# Mutating an antibody against an HxlR-type helix-turn-helix protein

The surface this antibody covers is mostly helical, with a short loop alongside, and mixes exposed leucines and valines with charged side chains. It belongs to a bacterial HTH hxlR-type domain-containing protein.

Target sequence: METQILPECPVETTLSLISNRWKVLIIRDLLTGKKRFGELKNSIGNISQKVLTSNLKDMKEAGLITRTVYAEVPPRVEYELTEMGLSLNTVLEAMVVWGKEYKKKQI

Starting antibody Fv: VH: QVQLQESGPGLVKPSQTLSLTCSFSGFSFSNLFERIGWIRQPSGKGLEWLAYIFYDDRSGYNPSLKSRLTISKDTSKNQVSLKITSVTAADTAVYFCAREELPTRAYWGQGTLVTVSS VL: DIQMTQSTSSLSASVGDRVTITCRASQRVGLMLAWYQQKPGKAVKLLIYYAKSLQSGVPSRFSGSGSGTDYTLTISSLQQEDFATYFCQQSSSLPLTFGQGTKLEIK

The two are predicted to dock like this:
């Protein structure tokens, strides 16, 4: 995010970082510990390799996750939430509260 | 207010299956970040994580025990269950269930003692 | 597996003392560390999450510090109700693992 022009509106900035449900599920999975690509794909389910790769790339570029390569044979690659990625939890908690109230009214 | 209560058989014979139930109230277990897990503590020893299950049935197991463990939920009864097959004396412990809303909230039950003895 | 080591199994202190309990991880766990309090006959209580963040309802005399592999729980002015066993727990990698505990005895 450091080299990109962010939206002037803070709400739009936040939306740009969690633009789809796949990013939310990746955050949830990484809250349970660091994971490899295959572990994420299997845990999330119903996600293509291409879509998972694209979302991980976006999240890394946004500073929400890190990708670490360990020099092993074969190489081990792990994904982990950054401190900034962890801080999105307050936004997600607010979404849960609001969504629960909205659902009550739709019944 | 969040409440969790464990229930179990108290006494189980070796080689049998131990069945534990966590009954909960004060939360709906209805969002992606909620999970309920099982932790045990043998007398005078440390805590050992066993398994967890999320609202959407995603689960995790302690690899050292994975072949013996099954976690499941019944949201209509507000219950989460754990089964441990082929128990031995090493499975004697206080068993706790705990609710987490990741990563900031955790509530534990009081625990239930299970003794494995002939 | 990440081993969590609490080098002190038992510690005696007086009401009003500053107490520090240490925890060391066998691998980096970053912010994915929590502190719990266990008292006989009571539910285990979360004190600190994300290594340093105080759980709601926990007295401000409790604080956490550290990063990487070395962590401390500090009680700034010990109260009689603080007699308990204290555990660290990592959530950086499965399996979730706990320290062996430090029993705090008040004299």
């Amino acid at each position: 995010m450091e080299t990109q022009i962010l939206p002037e509106c803070p709400v739009e900035t936040t939306l740009s970082l969690i633009s789809n449900r796949w990013k939310v599920l990746i955050i949830r999975d990484l809250l349970t510990g660091k994971k490899r690509f295959g572990e994420l794909k299997n845990s999330i389910g119903n996600i293509s390799q291409k879509v998972l790769t694209s979302n991980l790339k976006d999240m890394k570029e946004a500073g929400l996750i890190t990708r670490t390569v360990y020099a092993e044979v074969p190489p081990r690659v792990e994904y982990e939430l950054t401190e900034m990625g962890l801080s999105l939890n307050t936004v997600l908690e607010a979404m849960v509260v609001w969504g629960k109230e909205y659902k009550k009214k739709q019944i | 207010q969040v409440q969790l209560q464990e229930s179990g058989p108290g006494l189980v014979k070796p080689s049998q299956t131990l069945s534990l139930t966590c009954s909960f109230s004060g939360f709906s277990f209805s969002n992606l970040f909620e999970r309920i897990g099982w932790i045990r503590q043998p007398s005078g020893k440390g805590l050992e994580w066993l398994a967890y299950i999320f609202y959407d049935d995603r689960s995790g197991y302690n690899p050292s025990l994975k072949s013996r463990l099954t976690i499941s939920k019944d949201t209509s009864k507000n219950q989460v269950s754990l089964k441990i097959t082929s128990v031995t004396a090493a499975d004697t412990a206080v068993y706790f269930c705990a609710r987490e809303e990741l990563p900031t909230r955790a509530y534990w039950g009081q625990g239930t003692l299970v003794t494995v003895s002939s | 597996d990440i081993q969590m080591t609490q080098s002190t199994s038992s510690l005696s202190a007086s009401v009003g003392d500053r107490v520090t309990i240490t925890c060391r991880a066998s691998q980096r766990v970053g912010l994915m560390l929590a502190w719990y309090q266990q008292k006989p006959g009571k539910a285990v209580k979360l004190l600190i999450y994300y290594a340093k963040s105080l759980q709601s309802g926990v007295p401000s005399r409790f604080s956490g510090s550290g990063s990487g592999t070395d962590y401390t729980l500090t009680i700034s002015s010990l109260q009689q109700e603080d007699f308990a066993t204290y555990f660290c727990q990592q959530s950086s990698s499965l399996p979730l693992t706990f320290g062996q505990g430090t029993k705090l005895e008040i004299k």

Every structure here is predicted, and every binding outcome is computed from those models rather than measured. Antibody residues are marked heavy or light and numbered sequentially along each chain. Each variant is compared with the parent sequence, the best design up to that point.

## Heavy Arg58Val

Problem: Is heavy Arg58Val bad news for binding?

Solution: No, good news: predicted binding rises. In CDR-H2, arginine hydrogen-bonds to the backbone of target Ser43 and Ile44, but its positive charge sits near target Arg28. Valine gives up those bonds and simply rests against target Ser43. Relief from repulsion probably outweighs the loss, and the mutation is kept.

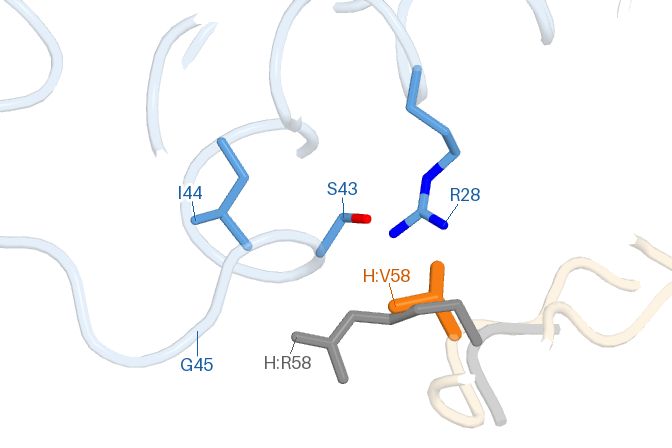
Heavy Arg58Val beside target Arg28, Ser43 and Ile44, with the old side chain gray, the new one orange and target residues blue. Each close-up shows one of several predicted models, with close polar atoms joined by dashes; the description keeps to bonds found in a majority of the models.

## Light Met32Lys

Problem: Would the light Met32Lys variant bind more weakly than the parent sequence, or more strongly?

Solution: More weakly, the prediction says. This CDR-L1 methionine lies against target Leu31 and Leu86. Lysine gains a salt bridge to target Glu80 and a hydrogen bond to the target Leu30 backbone, but loses target Leu31. The polar gains apparently cannot pay for placing a charge beside leucines. Methionine stays.

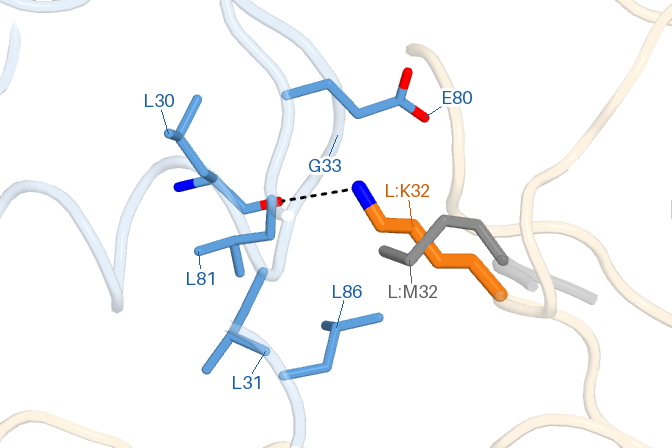
Light Met32Lys with target Leu30, Leu31, Glu80 and Leu86.

## Heavy Phe33Met, light Ser92Tyr and light Leu94Ile

Problem: Would a variant with heavy Phe33Met, light Ser92Tyr and light Leu94Ile lose its grip?

Solution: Yes, its predicted grip loosens greatly, and it is dropped. In the parent sequence, heavy Phe33 of CDR-H1 nestles among target Val24, Arg28, Leu31 and Leu92. In CDR-L3, light Ser92 shares a backbone hydrogen bond with target Lys34, and light Leu94 grazes target Thr32. The variant cannot be placed reliably, so losing the aromatic ring is only one possible cause.

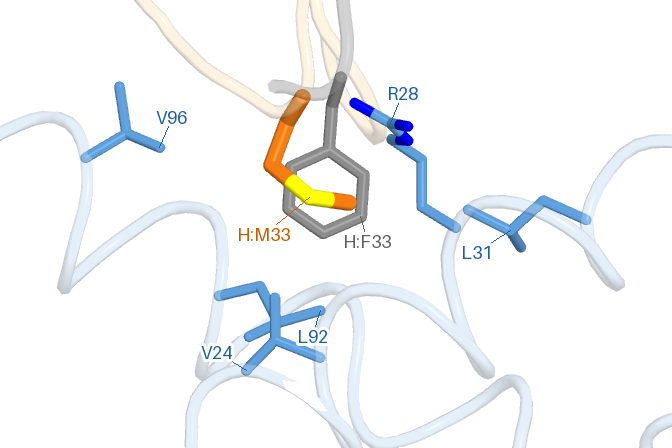
Heavy Phe33Met with target Val24, Arg28, Leu31 and Leu92.

## Heavy Phe33Tyr, heavy Leu102Phe and light Ala51Thr

Problem: Which way does affinity move with heavy Phe33Tyr, heavy Leu102Phe and light Ala51Thr?

Solution: Downward, as modelled. Heavy Tyr33 keeps the ring's contacts and adds a hydrogen bond to the target Val24 backbone. In CDR-H3, heavy Phe102 trades target Leu31 for Leu92, Glu93 and Val96, while heavy Pro103 loses target Asn89. Light position 51 makes no steady contact either way. Extra bulk may disturb the fit, but no single mutation can be blamed. None is kept.

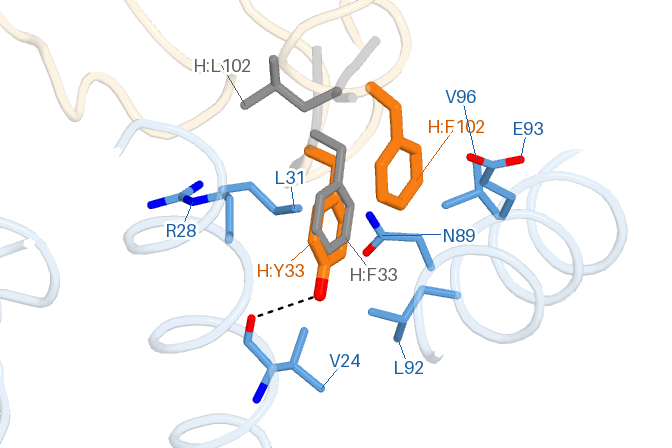
Heavy Phe33Tyr and Leu102Phe with target Val24, Leu31, Leu92, Glu93 and Val96.

## Heavy Leu32Asp, heavy Phe54Glu and light Ser91Leu

Problem: Are heavy Leu32Asp, heavy Phe54Glu and light Ser91Leu bad news for binding?

Solution: Yes, predicted binding suffers badly. In the parent sequence, heavy Leu32 leans on target Leu25, heavy Phe54 covers target Arg28 and Thr32, and light Ser91 bonds backbone to backbone with target Gly33. No trustworthy arrangement emerges for the variant, which is discarded. Turning two hydrophobic contacts into carboxylates is a plausible cause.

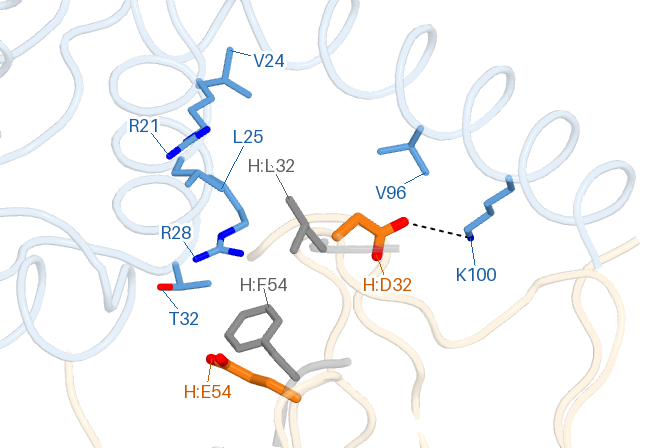
Heavy Leu32Asp and Phe54Glu with target Leu25, Arg28 and Thr32.

## Light Leu96Tyr

Problem: Would light Leu96Tyr make binding weaker or stronger?

Solution: Stronger, by prediction. This CDR-L3 leucine hardly reaches target Thr32, whereas tyrosine presses against it and hydrogen-bonds to its backbone. Longer reach and a polar tip probably explain the gain. Elsewhere, heavy Val58 meets target Arg28, and light Ser91 loses its bond to target Gly33. Tyrosine joins the parent sequence.

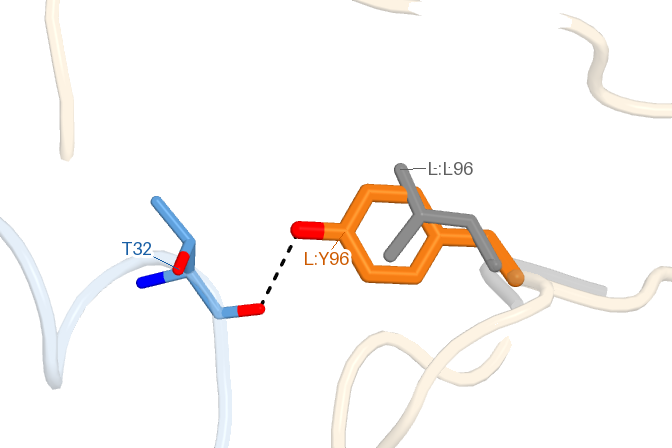
Light Leu96Tyr with target Thr32.

## Heavy Asn31Met

Problem: If the heavy Asn31Met variant were made, would it lose grip?

Solution: Yes, its grip is expected to loosen. Asparagine in CDR-H1 sits against target Val96. The longer methionine lies against target Lys100 instead, and heavy Val58 parts from target Arg28. The compact residue seems the better fit, and it stays.

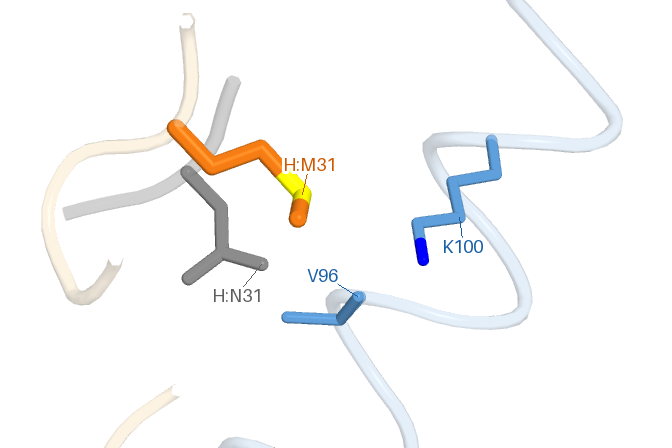
Heavy Asn31Met with target Val96 and Lys100.

## Heavy Ser28Thr, heavy Phe54Ser and light Ser91Thr

Problem: Where does affinity go with heavy Ser28Thr, heavy Phe54Ser and light Ser91Thr?

Solution: Downward, in the model. Both threonines replace marginal contacts, while heavy Ser54 in CDR-H2 only brushes target Arg28 and loses Thr32. Heavy Tyr52, Val58 and Pro103 also lose contacts, though heavy Arg35 and light Met32 gain some. The missing ring is the likeliest cause, but it is not tested alone here. The parent sequence stands.

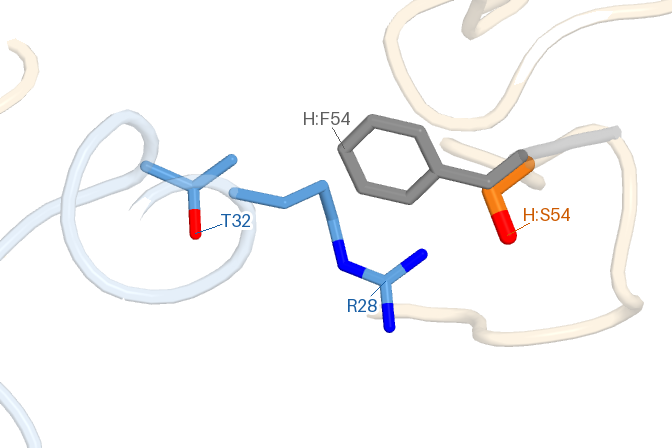
Heavy Phe54Ser with target Arg28 and Thr32.

## Heavy Ser30Asp, heavy Pro103Asn and light Gln55Ala

Problem: Do heavy Ser30Asp, heavy Pro103Asn and light Gln55Ala spell bad news?

Solution: No, good news: computed binding rises. Where proline touches target Asn89, heavy Asn103 lies against target Leu31 and hydrogen-bonds to its backbone. Heavy Leu102 shifts from target Leu31 to Leu92 and Glu93, and heavy Arg35 meets target Thr32. Heavy Asp30 skims target Lys100, and light Ala55 has no steady contact. The rearranged CDR-H3 contacts may drive the gain, but the mutations share the credit and all carry forward.

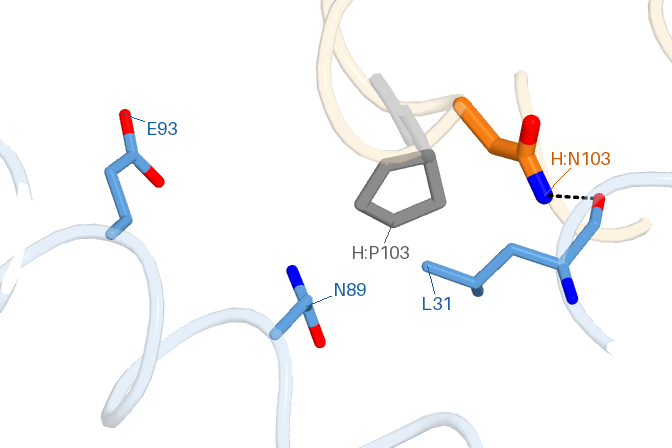
Heavy Pro103Asn with target Leu31, Asn89 and Glu93.

## Light Lys52His

Problem: Would the light Lys52His variant bind more weakly or more strongly?

Solution: Probably neither; the predictions are roughly equal. The CDR-L2 lysine forms a salt bridge with target Glu83, which histidine scarcely reaches. That bridge seems to add little, as is common when water competes for charges. Lysine stays.

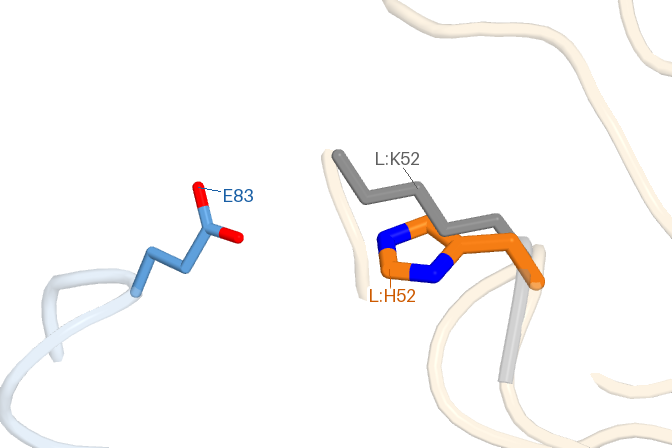
Light Lys52His with target Glu83.

## Light Ser91Ile

Problem: Would light Ser91Ile loosen the antibody's grip?

Solution: No, the modelled grip stays about the same. Serine grazes target Thr32 and Gly33, and isoleucine adds only a faint touch on target Leu31. Neither appears to bear much load, so serine remains.

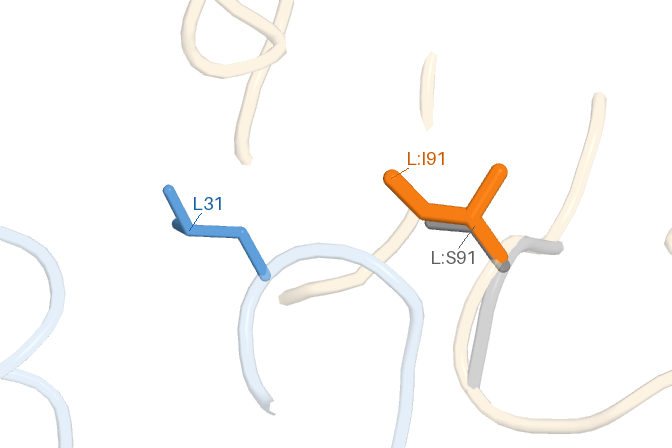
Light Ser91Ile with target Leu31.

## Light Arg28Lys

Problem: In which direction does light Arg28Lys move affinity?

Solution: Nowhere; predicted affinity stays about level. Although this CDR-L1 arginine pairs with target Glu80 in the starting design, it has no steady partner in the parent sequence. Lysine finds none either and is not adopted.

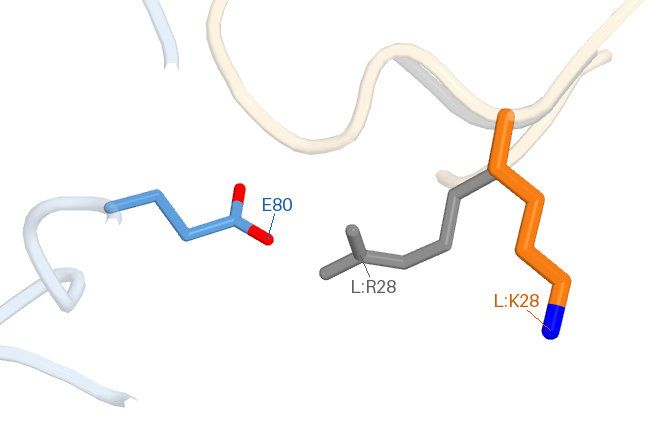
Light Arg28Lys with target Glu80.

## Heavy Phe33Glu, heavy Asp56Tyr and light Tyr96Phe

Problem: Are heavy Phe33Glu, heavy Asp56Tyr and light Tyr96Phe bad news?

Solution: Yes, predicted binding falls sharply. With no dependable model of this complex, we must reason from the parent sequence. Glutamate would bring charge into a largely hydrophobic patch, heavy Tyr56 cannot keep aspartate's salt bridge to target Arg28, and light Phe96 lacks the hydroxyl for bonding to target Thr32. Any of these could hurt, and all are set aside.

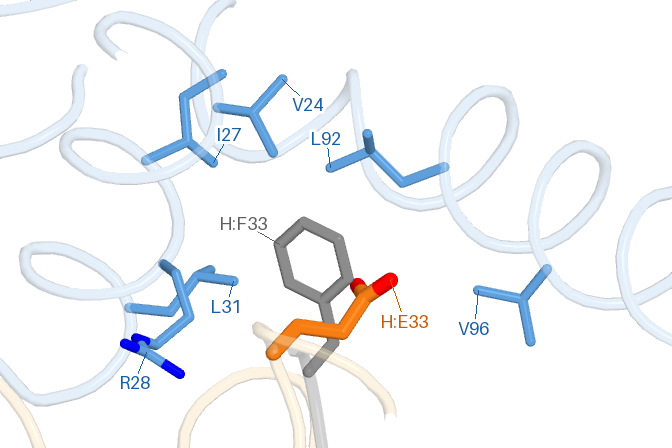
Heavy Phe33Glu, laid onto the parent sequence's pose, with target Val24, Arg28, Leu31 and Leu92.

## Heavy Leu102Met

Problem: Would heavy Leu102Met give a weaker binder or a stronger one?

Solution: Probably neither, as computed. Methionine keeps leucine's contacts with target Leu92 and Glu93 and adds target Leu31 and Asn89. The contacts do not explain why this brings no gain. Leucine is retained.

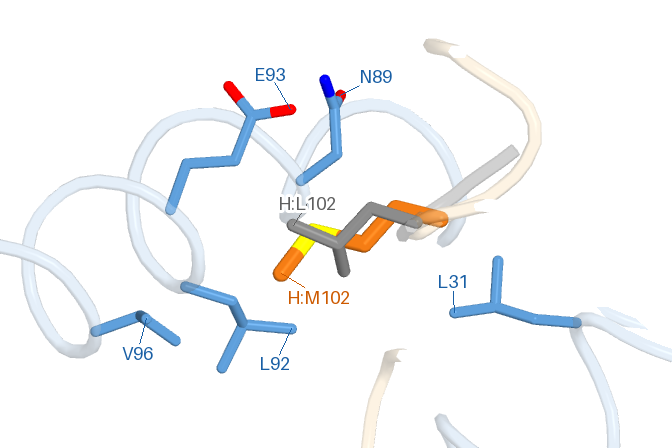
Heavy Leu102Met with target Leu31, Asn89, Leu92 and Glu93.

## Heavy Phe54Asp

Problem: If the heavy Phe54Asp variant were made, would its grip slip?

Solution: Yes, its predicted grip loosens greatly. You might expect aspartate to pair with target Arg28, but it makes only glancing contact, and the ring's cover of target Arg28 and Thr32 disappears. Heavy Phe33 loses target Leu31, heavy Tyr52 its hydrogen bond to target Thr32, and heavy Val58 its contact with target Arg28. New hydrogen bonds from heavy Arg35 and light Tyr50 do not compensate. The ring seems to support its neighbours too, and it stays.

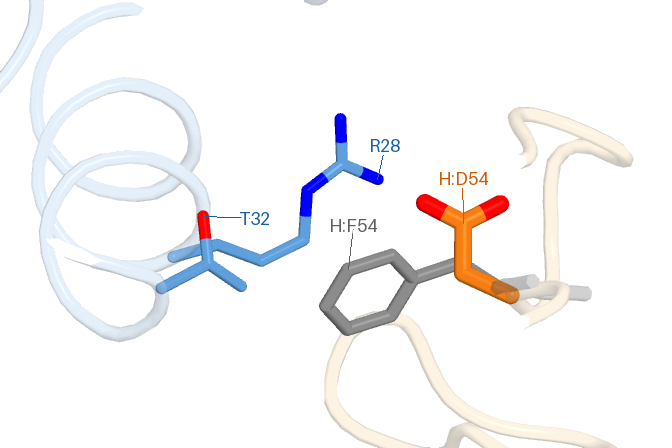
Heavy Phe54Asp with target Arg28 and Thr32.

## Heavy Arg105His

Problem: Which way does heavy Arg105His shift affinity?

Solution: Hardly at all, in the prediction. Histidine reduces this CDR-H3 arginine's salt bridge with target Glu93 to a slight touch, suggesting another dispensable charge pair. The parent sequence is unchanged.

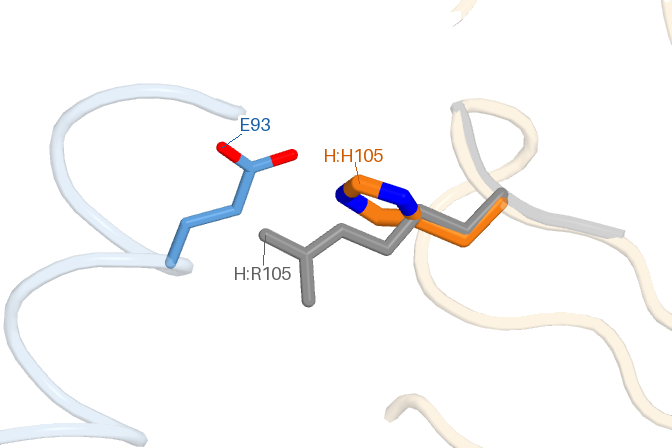
Heavy Arg105His with target Glu93.

## The resulting design

The best design carries heavy Ser30Asp, Arg58Val and Pro103Asn with light Gln55Ala and Leu96Tyr. It is predicted to bind far better than the start, through a confidently modelled interface.

Final sequence: VH: QVQLQESGPGLVKPSQTLSLTCSFSGFSFDNLFERIGWIRQPSGKGLEWLAYIFYDDVSGYNPSLKSRLTISKDTSKNQVSLKITSVTAADTAVYFCAREELNTRAYWGQGTLVTVSS VL: DIQMTQSTSSLSASVGDRVTITCRASQRVGLMLAWYQQKPGKAVKLLIYYAKSLASGVPSRFSGSGSGTDYTLTISSLQQEDFATYFCQQSSSLPYTFGQGTKLEIK

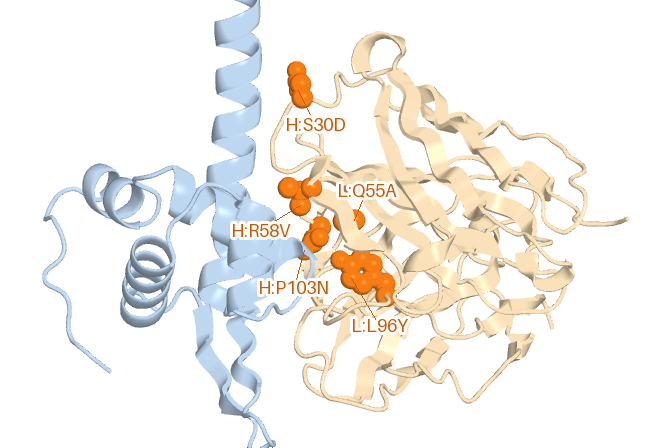
The whole final complex, with the target pale blue, the antibody pale orange and side chains that differ from the start as orange spheres.

## What this target wants

The predictions favor aromatic rings around target Arg28. Heavy Phe54 has the clearest support. Heavy Phe33, which also reaches target Val24, Leu31 and Leu92, looks important, though it is only ever mutated alongside other residues. Nearby, the favored design keeps acidic heavy Asp56, hydrophobic heavy Leu32 and a small, neutral heavy Val58.

They also favor hydrogen bonds to the target backbone at Thr32 and Leu31, supplied by light Tyr96 and, with less certain benefit, heavy Asn103. Light position 32 prefers methionine to lysine beside target Leu86, and heavy position 31 prefers asparagine to methionine beside target Val96. The salt bridges to target Glu83 and Glu93 each appear optional.

The models argue against a positive charge at heavy position 58, and against trading hydrophobic contacts for charged side chains, even when an opposite charge lies close by.